# Substitutions in a minibinder against a bacterial TFIIS-type domain protein

The target was a bacterial TFIIS-type domain-containing protein, possibly a single domain of it. The binding site ran mainly along its N-terminal strands and took in nearby loops.

Target sequence: MSELIKEIQNGRILKNNGSWMYCNKCDKTVGYLCYSTYQDFQFDFICKCGNKGSFRLKYQTENGLTKPNEELKTVKNRLCCPNDDSPLFTIVDKNIEKVKYKVTCKKCSTTYEN

Starting minibinder, 82 residues: GKRFTINVDVKVEEPSKDREISESLYRASMRMLKERGISYDSISLKELMDLLFDFLMENYMGELMDRYGAVTLRLRITEENN

Predicted starting complex, target first:
Amino acid sequence: MSELIKEIQNGRILKNNGSWMYCNKCDKTVGYLCYSTYQDFQFDFICKCGNKGSFRLKYQTENGLTKPNEELKTVKNRLCCPNDDSPLFTIVDKNIEKVKYKVTCKKCSTTYEN
Amino acid sequence: GKRFTINVDVKVEEPSKDREISESLYRASMRMLKERGISYDSISLKELMDLLFDFLMENYMGELMDRYGAVTLRLRITEENN
């Protein structure tokens, strides 16, 4: 049995190769997804316009190691896995007041959060 | 063959409307699949999620946010194979 979940609060996501995440109040981008599916992806934002929203993508629950307070590595605006350099997603910092994330690396299955 | 279980869950600032909206969006989704002739045997879980989620996002999310303000849209699809 396989399961996919997508949940969006006060945002929009346009699906194509590499999806942009938008604030649904001011229509500015807040991030970019490097993959069409994630084992676990959570992105909570406060837009500079004041809007609060979230994006949650989940595919098949797995038990992996979590490294709390370990930061992802930034390479050319992309947040990357510090173990294997796999790109994971992008934050559009200029449009965001605050962001909280949790993401599972596709290659090593380690879960990272800020 | 493949079997899919599709759950549409909408929450708005007026919670008494959540069930009605969720059921309406579920029915719209099933109607869209039927109108487009989607075969469960030929579509993957990922393709079905993309098709349904994009349909709901494009056709309903804006209207719901205009009418209700804060909106959460959740789509869950479970695939079972024999």

All structures and binding effects described here were predicted by computation, not measured.

The binder's second strand paired with the target's backbone: binder V71, L73, L75, I77 and E79 hydrogen-bonded to target N10, I8, K6, L4 and S2, respectively. Its second helix supplied side-chain contacts from positions 45 through 65. Each round altered the current lead, meaning the best design so far.

Round 1. The substitutions were L to A at position 45, which touched target S2, E3 and L4, and T to S at position 72, which touched target E7 and Q9. The predicted verdict was reduced binding. Binder A45 kept only target L4, and S72 only target Q9. Lost packing may have mattered, but neither substitution was tested alone.

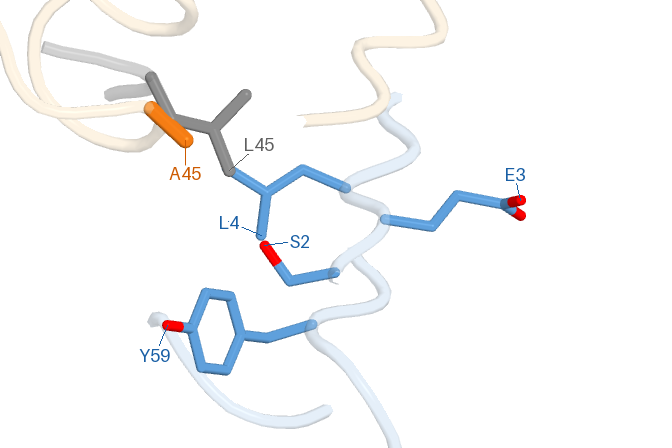
L to A at position 45 near target S2, E3, L4 and Y59, with the old side chain gray, the new one orange and target residues blue. Throughout, dashed lines are the polar contacts of just the one model drawn; the text counts only contacts that most of the models share.

Round 2. D to Y at position 50 replaced salt bridges to target K6 and K15, while L to Q at position 73 altered the residue paired with target I8. Relative to the current lead, predicted binding deteriorated sharply. The binder could not be placed reliably, leaving lost charge pairing and a more polar strand as possible reasons.

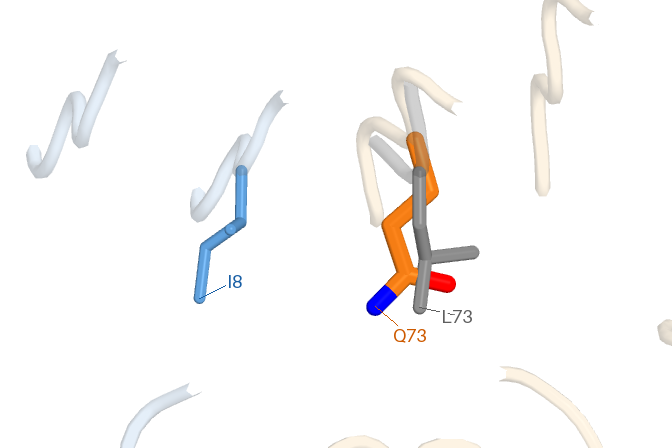
L to Q at position 73 beside target I8, overlaid on the earlier design's pose.

Round 3. E to D at position 13, a loop site without steady target contact, accompanied T to I at position 78, which touched target M1 and hydrogen-bonded to target E3. Engineered into the current lead, the pair loosened modelled binding. Isoleucine, lacking a hydroxyl, kept the packing but lost the hydrogen bond, a plausible cost in this design.

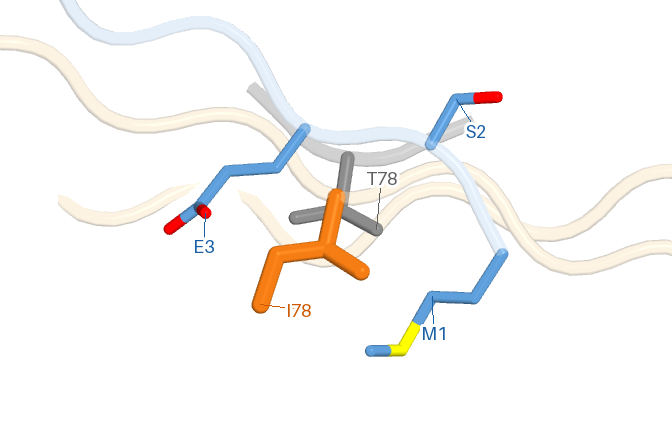
T to I at position 78, with target M1, S2 and E3.

Round 4. M to W at position 49, which lay against target L4, I5 and K6, came with E to Y at position 80, beside target M1. Together they seemed to diminish predicted affinity greatly. No dependable binding arrangement emerged; tryptophan may have been too bulky to fit between helix and target.

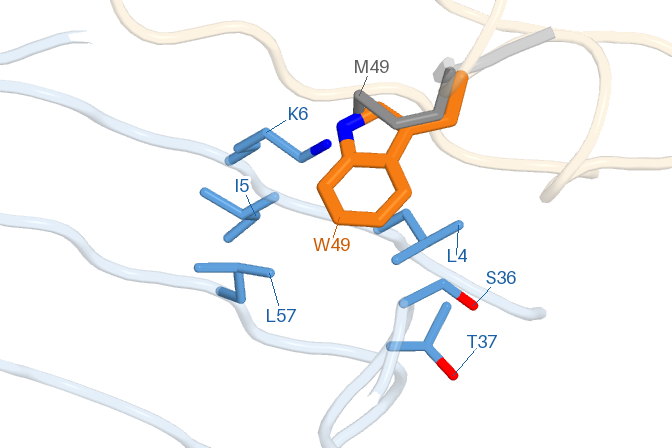
M to W at position 49, with target L4, I5, K6, S36, T37 and L57.

Round 5. M to W at position 49, over target L4 through K6, was combined with D to Y at position 50, the partner of target K6 and K15. The computed verdict was greatly reduced binding. Placement was again uncertain. Adjacent aromatic rings may have crowded the interface, though their separate effects were unknown.

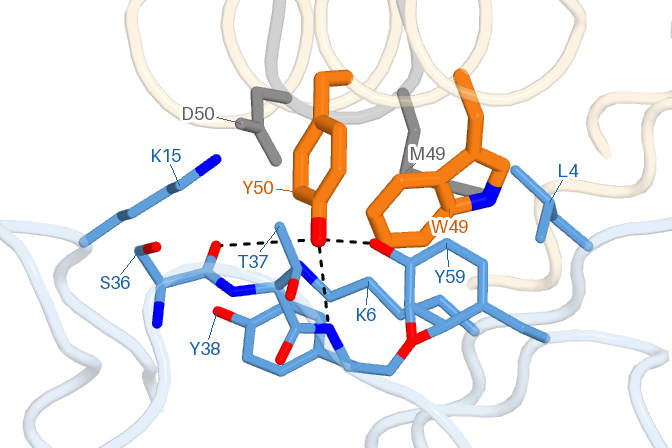
M to W at position 49 and D to Y at position 50, near target L4, K6, K15 and Y59.

Round 6. K to R at position 46, which contacted target S36 and T37, joined F to W at position 53, which rested on target K6 and I8. Against the current lead, modelled binding deteriorated. Tryptophan also reached target E7, but arginine lacked the hydrogen bond to target S36, and binder M57 left target I8. The larger side chains perhaps disturbed the helix's fit.

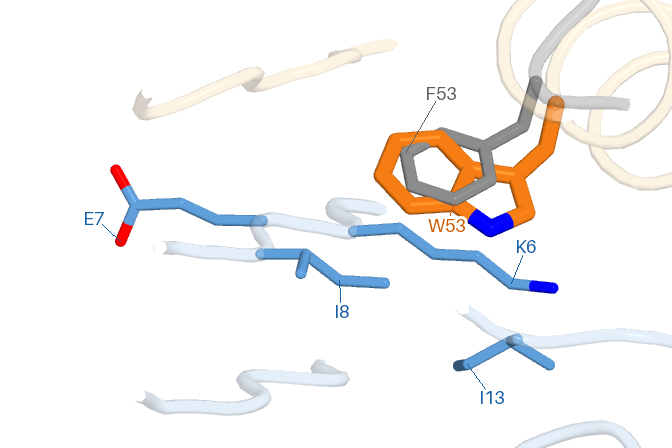
F to W at position 53, with target K6, E7, I8 and I13.

Round 7. This round made D to N at position 50, salt-bridged to target K6 and K15, and V to N at position 71, paired with target N10. These loosened predicted binding. Binder N71 stayed paired, but N50 only grazed the target lysines, suggesting that a neutral amide was a poor substitute for the negative charge.

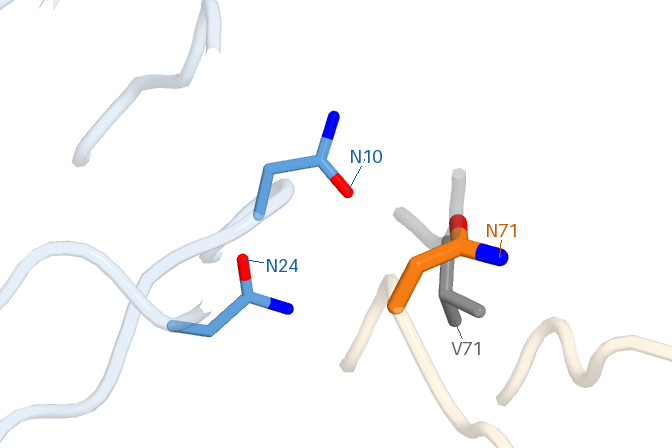
V to N at position 71, with target N10 and N24.

Round 8. E to P at position 79, paired with target S2, accompanied E to A at position 80, which touched target M1. They seemed to diminish computed affinity. Proline lay against target M1 and S2 without the backbone hydrogen bond, and alanine made no steady contact. Proline has no backbone NH, so the strand's end may have frayed.

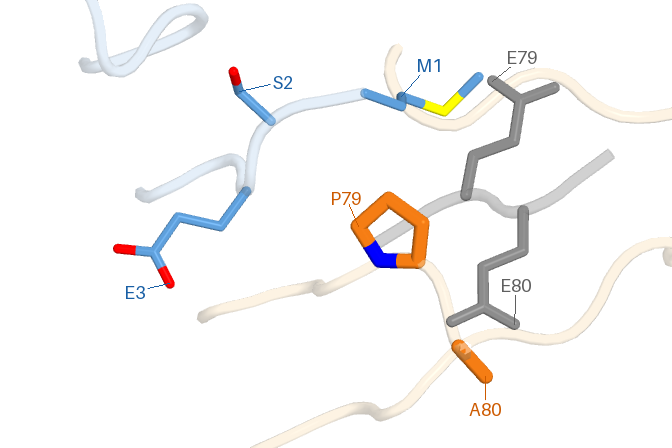
E to P at position 79 and E to A at position 80, with target M1, S2 and E3.

Round 9. The helix received L to S at position 45, which touched target S2 through L4, and M to I at position 49, which touched target L4 through K6. The predicted verdict was improved binding, and this became the current lead. Serine kept only target L4, and binder T78 lost its hydrogen bond to target E3. However, isoleucine held methionine's contacts, and target Y59 now met binder I49 and K46 and hydrogen-bonded to binder D50. The pair may have let the helix settle toward that tyrosine.

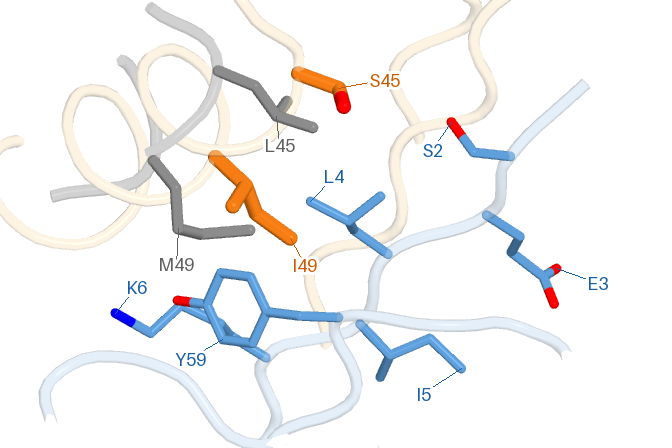
L to S at position 45 and M to I at position 49, with target S2 through K6 and Y59.

Round 10. F to Y at position 53, against target K6 and I8, came with I to V at position 77, paired with target L4. Relative to the current lead, computed binding deteriorated greatly. Valine stayed paired and tyrosine hydrogen-bonded to the backbone of target I13, while binder M57 lost target I8. Accommodating a hydroxyl may have been costly, but the contacts hardly explained so large a drop.

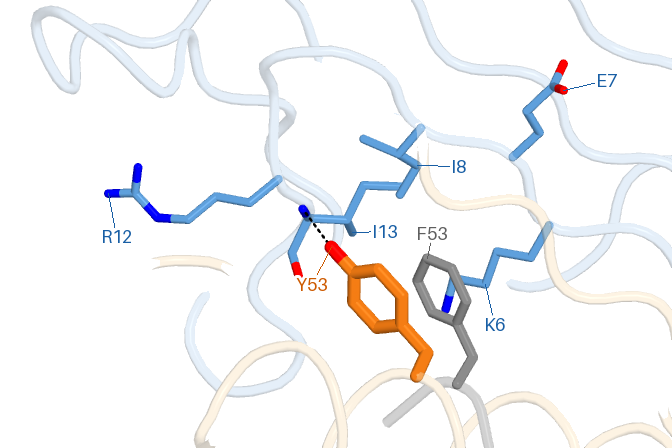
F to Y at position 53, with target K6, E7, I8, R12 and I13.

Round 11. I to G at position 77 and E to A at position 79 altered the residues paired with target L4 and S2. Built into the current lead, they loosened predicted binding severely. The backbone bonds survived, but binder S45 lost target L4, and binder I49 lost target I5 and Y59. Glycine, flexible and poor at forming strands, may have undermined the neighboring packing.

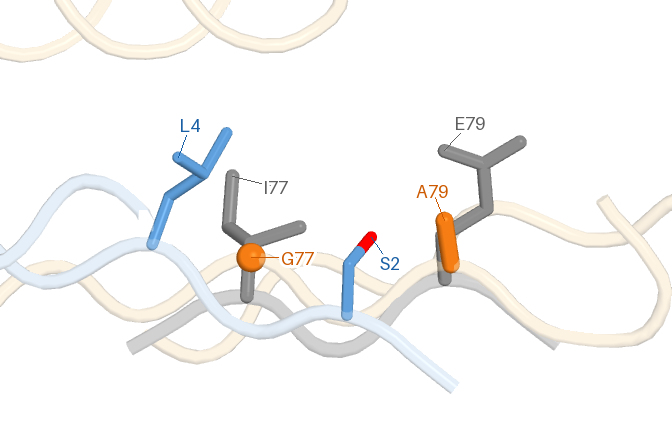
I to G at position 77 and E to A at position 79, with target S2 and L4.

Round 12. F to R at position 53, on target K6 and I8, joined R to V at position 76, which touched target I5 and salt-bridged to target E3. The combination seemed to diminish modelled affinity greatly, and no reliable complex emerged. Plausibly, arginine put positive charge beside a target lysine, while valine gave up a favorable charge pair.

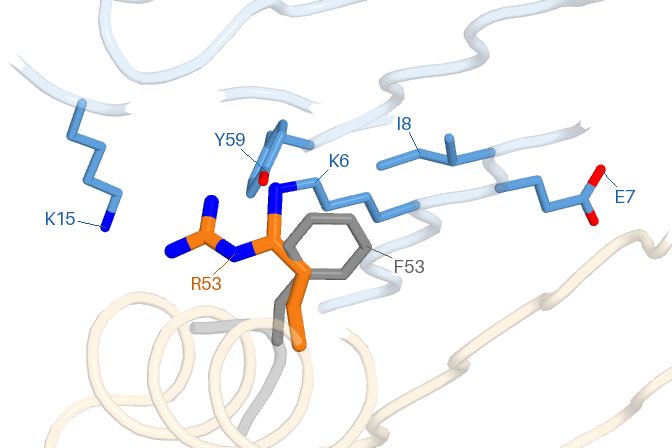
F to R at position 53, with target K6, E7, I8, K15 and Y59.

Round 13. The strand received T to N at position 72, against target E7 and Q9, and I to W at position 77, paired with target L4. The predicted verdict was much reduced binding. Asparagine hydrogen-bonded to target E7 and tryptophan leaned on target L4, but binder K46 lost target T37 and binder R76 lost target I5. The large ring may have displaced its neighbors.

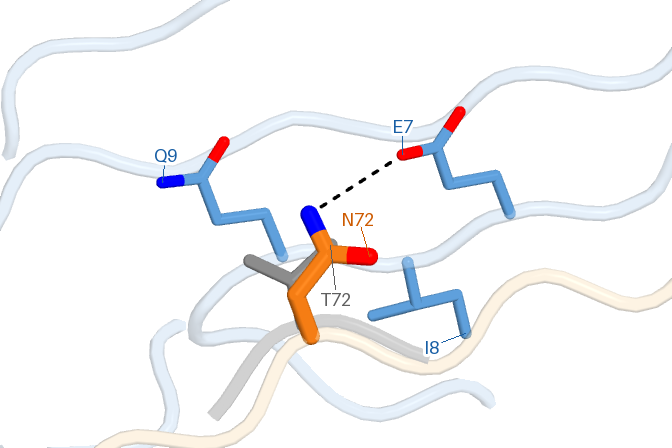
T to N at position 72, with target E7, I8 and Q9.

Round 14. A to S at position 70, a loop residue grazing target N10, accompanied T to I at position 78, which touched target M1. Relative to the current lead, predicted binding improved, and both substitutions were carried forward. Serine hydrogen-bonded to target N10, which binder M65 also contacted, and isoleucine lay against target M1 and E3. Unlike in round 3, the threonine had no hydrogen bond to lose, which, along with the different partner substitution, may explain the contrast.

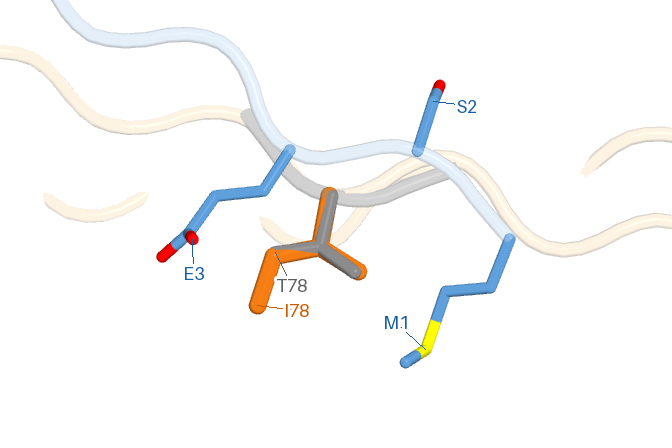
T to I at position 78, with target M1, S2 and E3.

Round 15. T to I at position 72, against target E7 and Q9, came with I to K at position 77, opposite target L4. Introduced into the current lead, they loosened computed binding drastically. The binder's position was too uncertain to assign contacts; a charge at a formerly hydrophobic strand site was one possible cause.

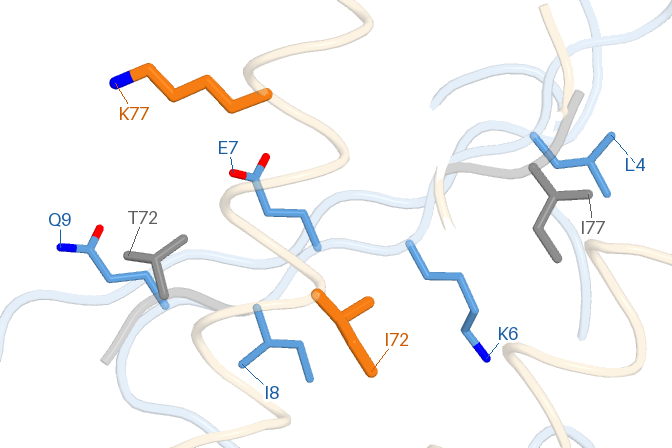
T to I at position 72 and I to K at position 77, overlaid on the earlier design's pose, with target L4 and K6 through Q9.

Round 16. K to D at position 11, a first-strand site without steady target contact, joined I to V at position 77, paired with target L4. They seemed to leave predicted affinity roughly intact and were not kept. Valine stayed paired; binder R74 gained a salt bridge to target E7, while binder I49 lost target Y59. This tolerance pointed toward tyrosine as the problem in round 10, although the backgrounds differed.

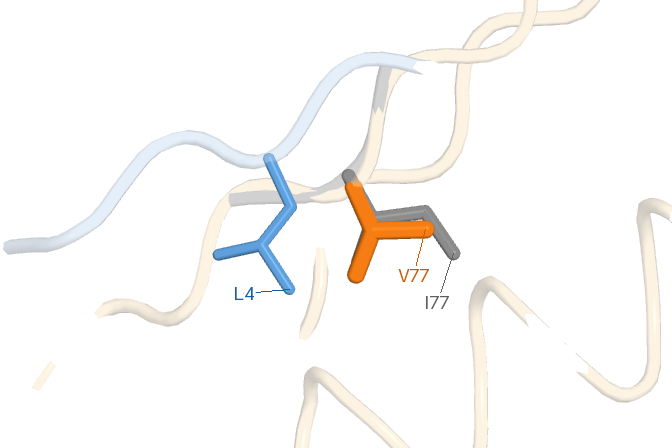
I to V at position 77, with target L4.

The best design came from round 14 and was predicted to bind better than the start. It carried L to S at position 45, M to I at position 49, A to S at position 70 and T to I at position 78.

Final sequence: GKRFTINVDVKVEEPSKDREISESLYRASMRMLKERGISYDSISSKELIDLLFDFLMENYMGELMDRYGSVTLRLRIIEENN

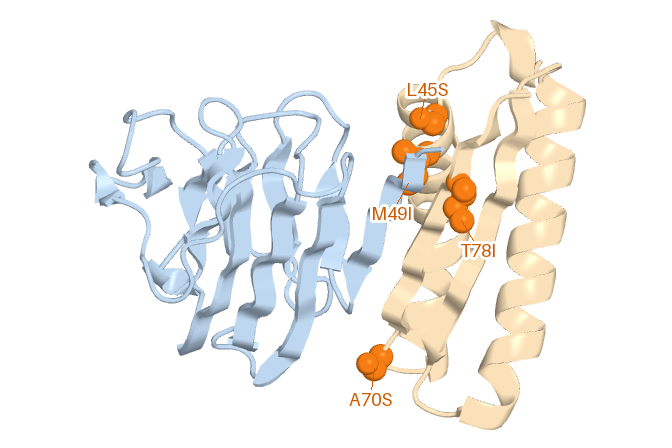
The final complex, with the target pale blue, the binder pale orange and side chains that differ from the start as orange spheres.

Because substitutions came in pairs, preferences at single positions remained inferences. The predictions favored a binder strand from position 71 to 79 paired with the target's backbone. Along it, they favored isoleucine or valine at 77, arginine at 76 facing target E3, and isoleucine at 78 when combined with serine at 70, a hydrogen-bonding partner for target N10. On the binder's helix, they favored small serine at 45 together with isoleucine at 49, over target L4 and Y59, a negative charge at 50 for target K6, and phenylalanine at 53 against target K6 and I8. They disfavored designs with bulky aromatics at binder positions 49 or 50, a neutral amide at 50, larger or more polar residues at 53, glycine, tryptophan or lysine at 77, or proline at 79.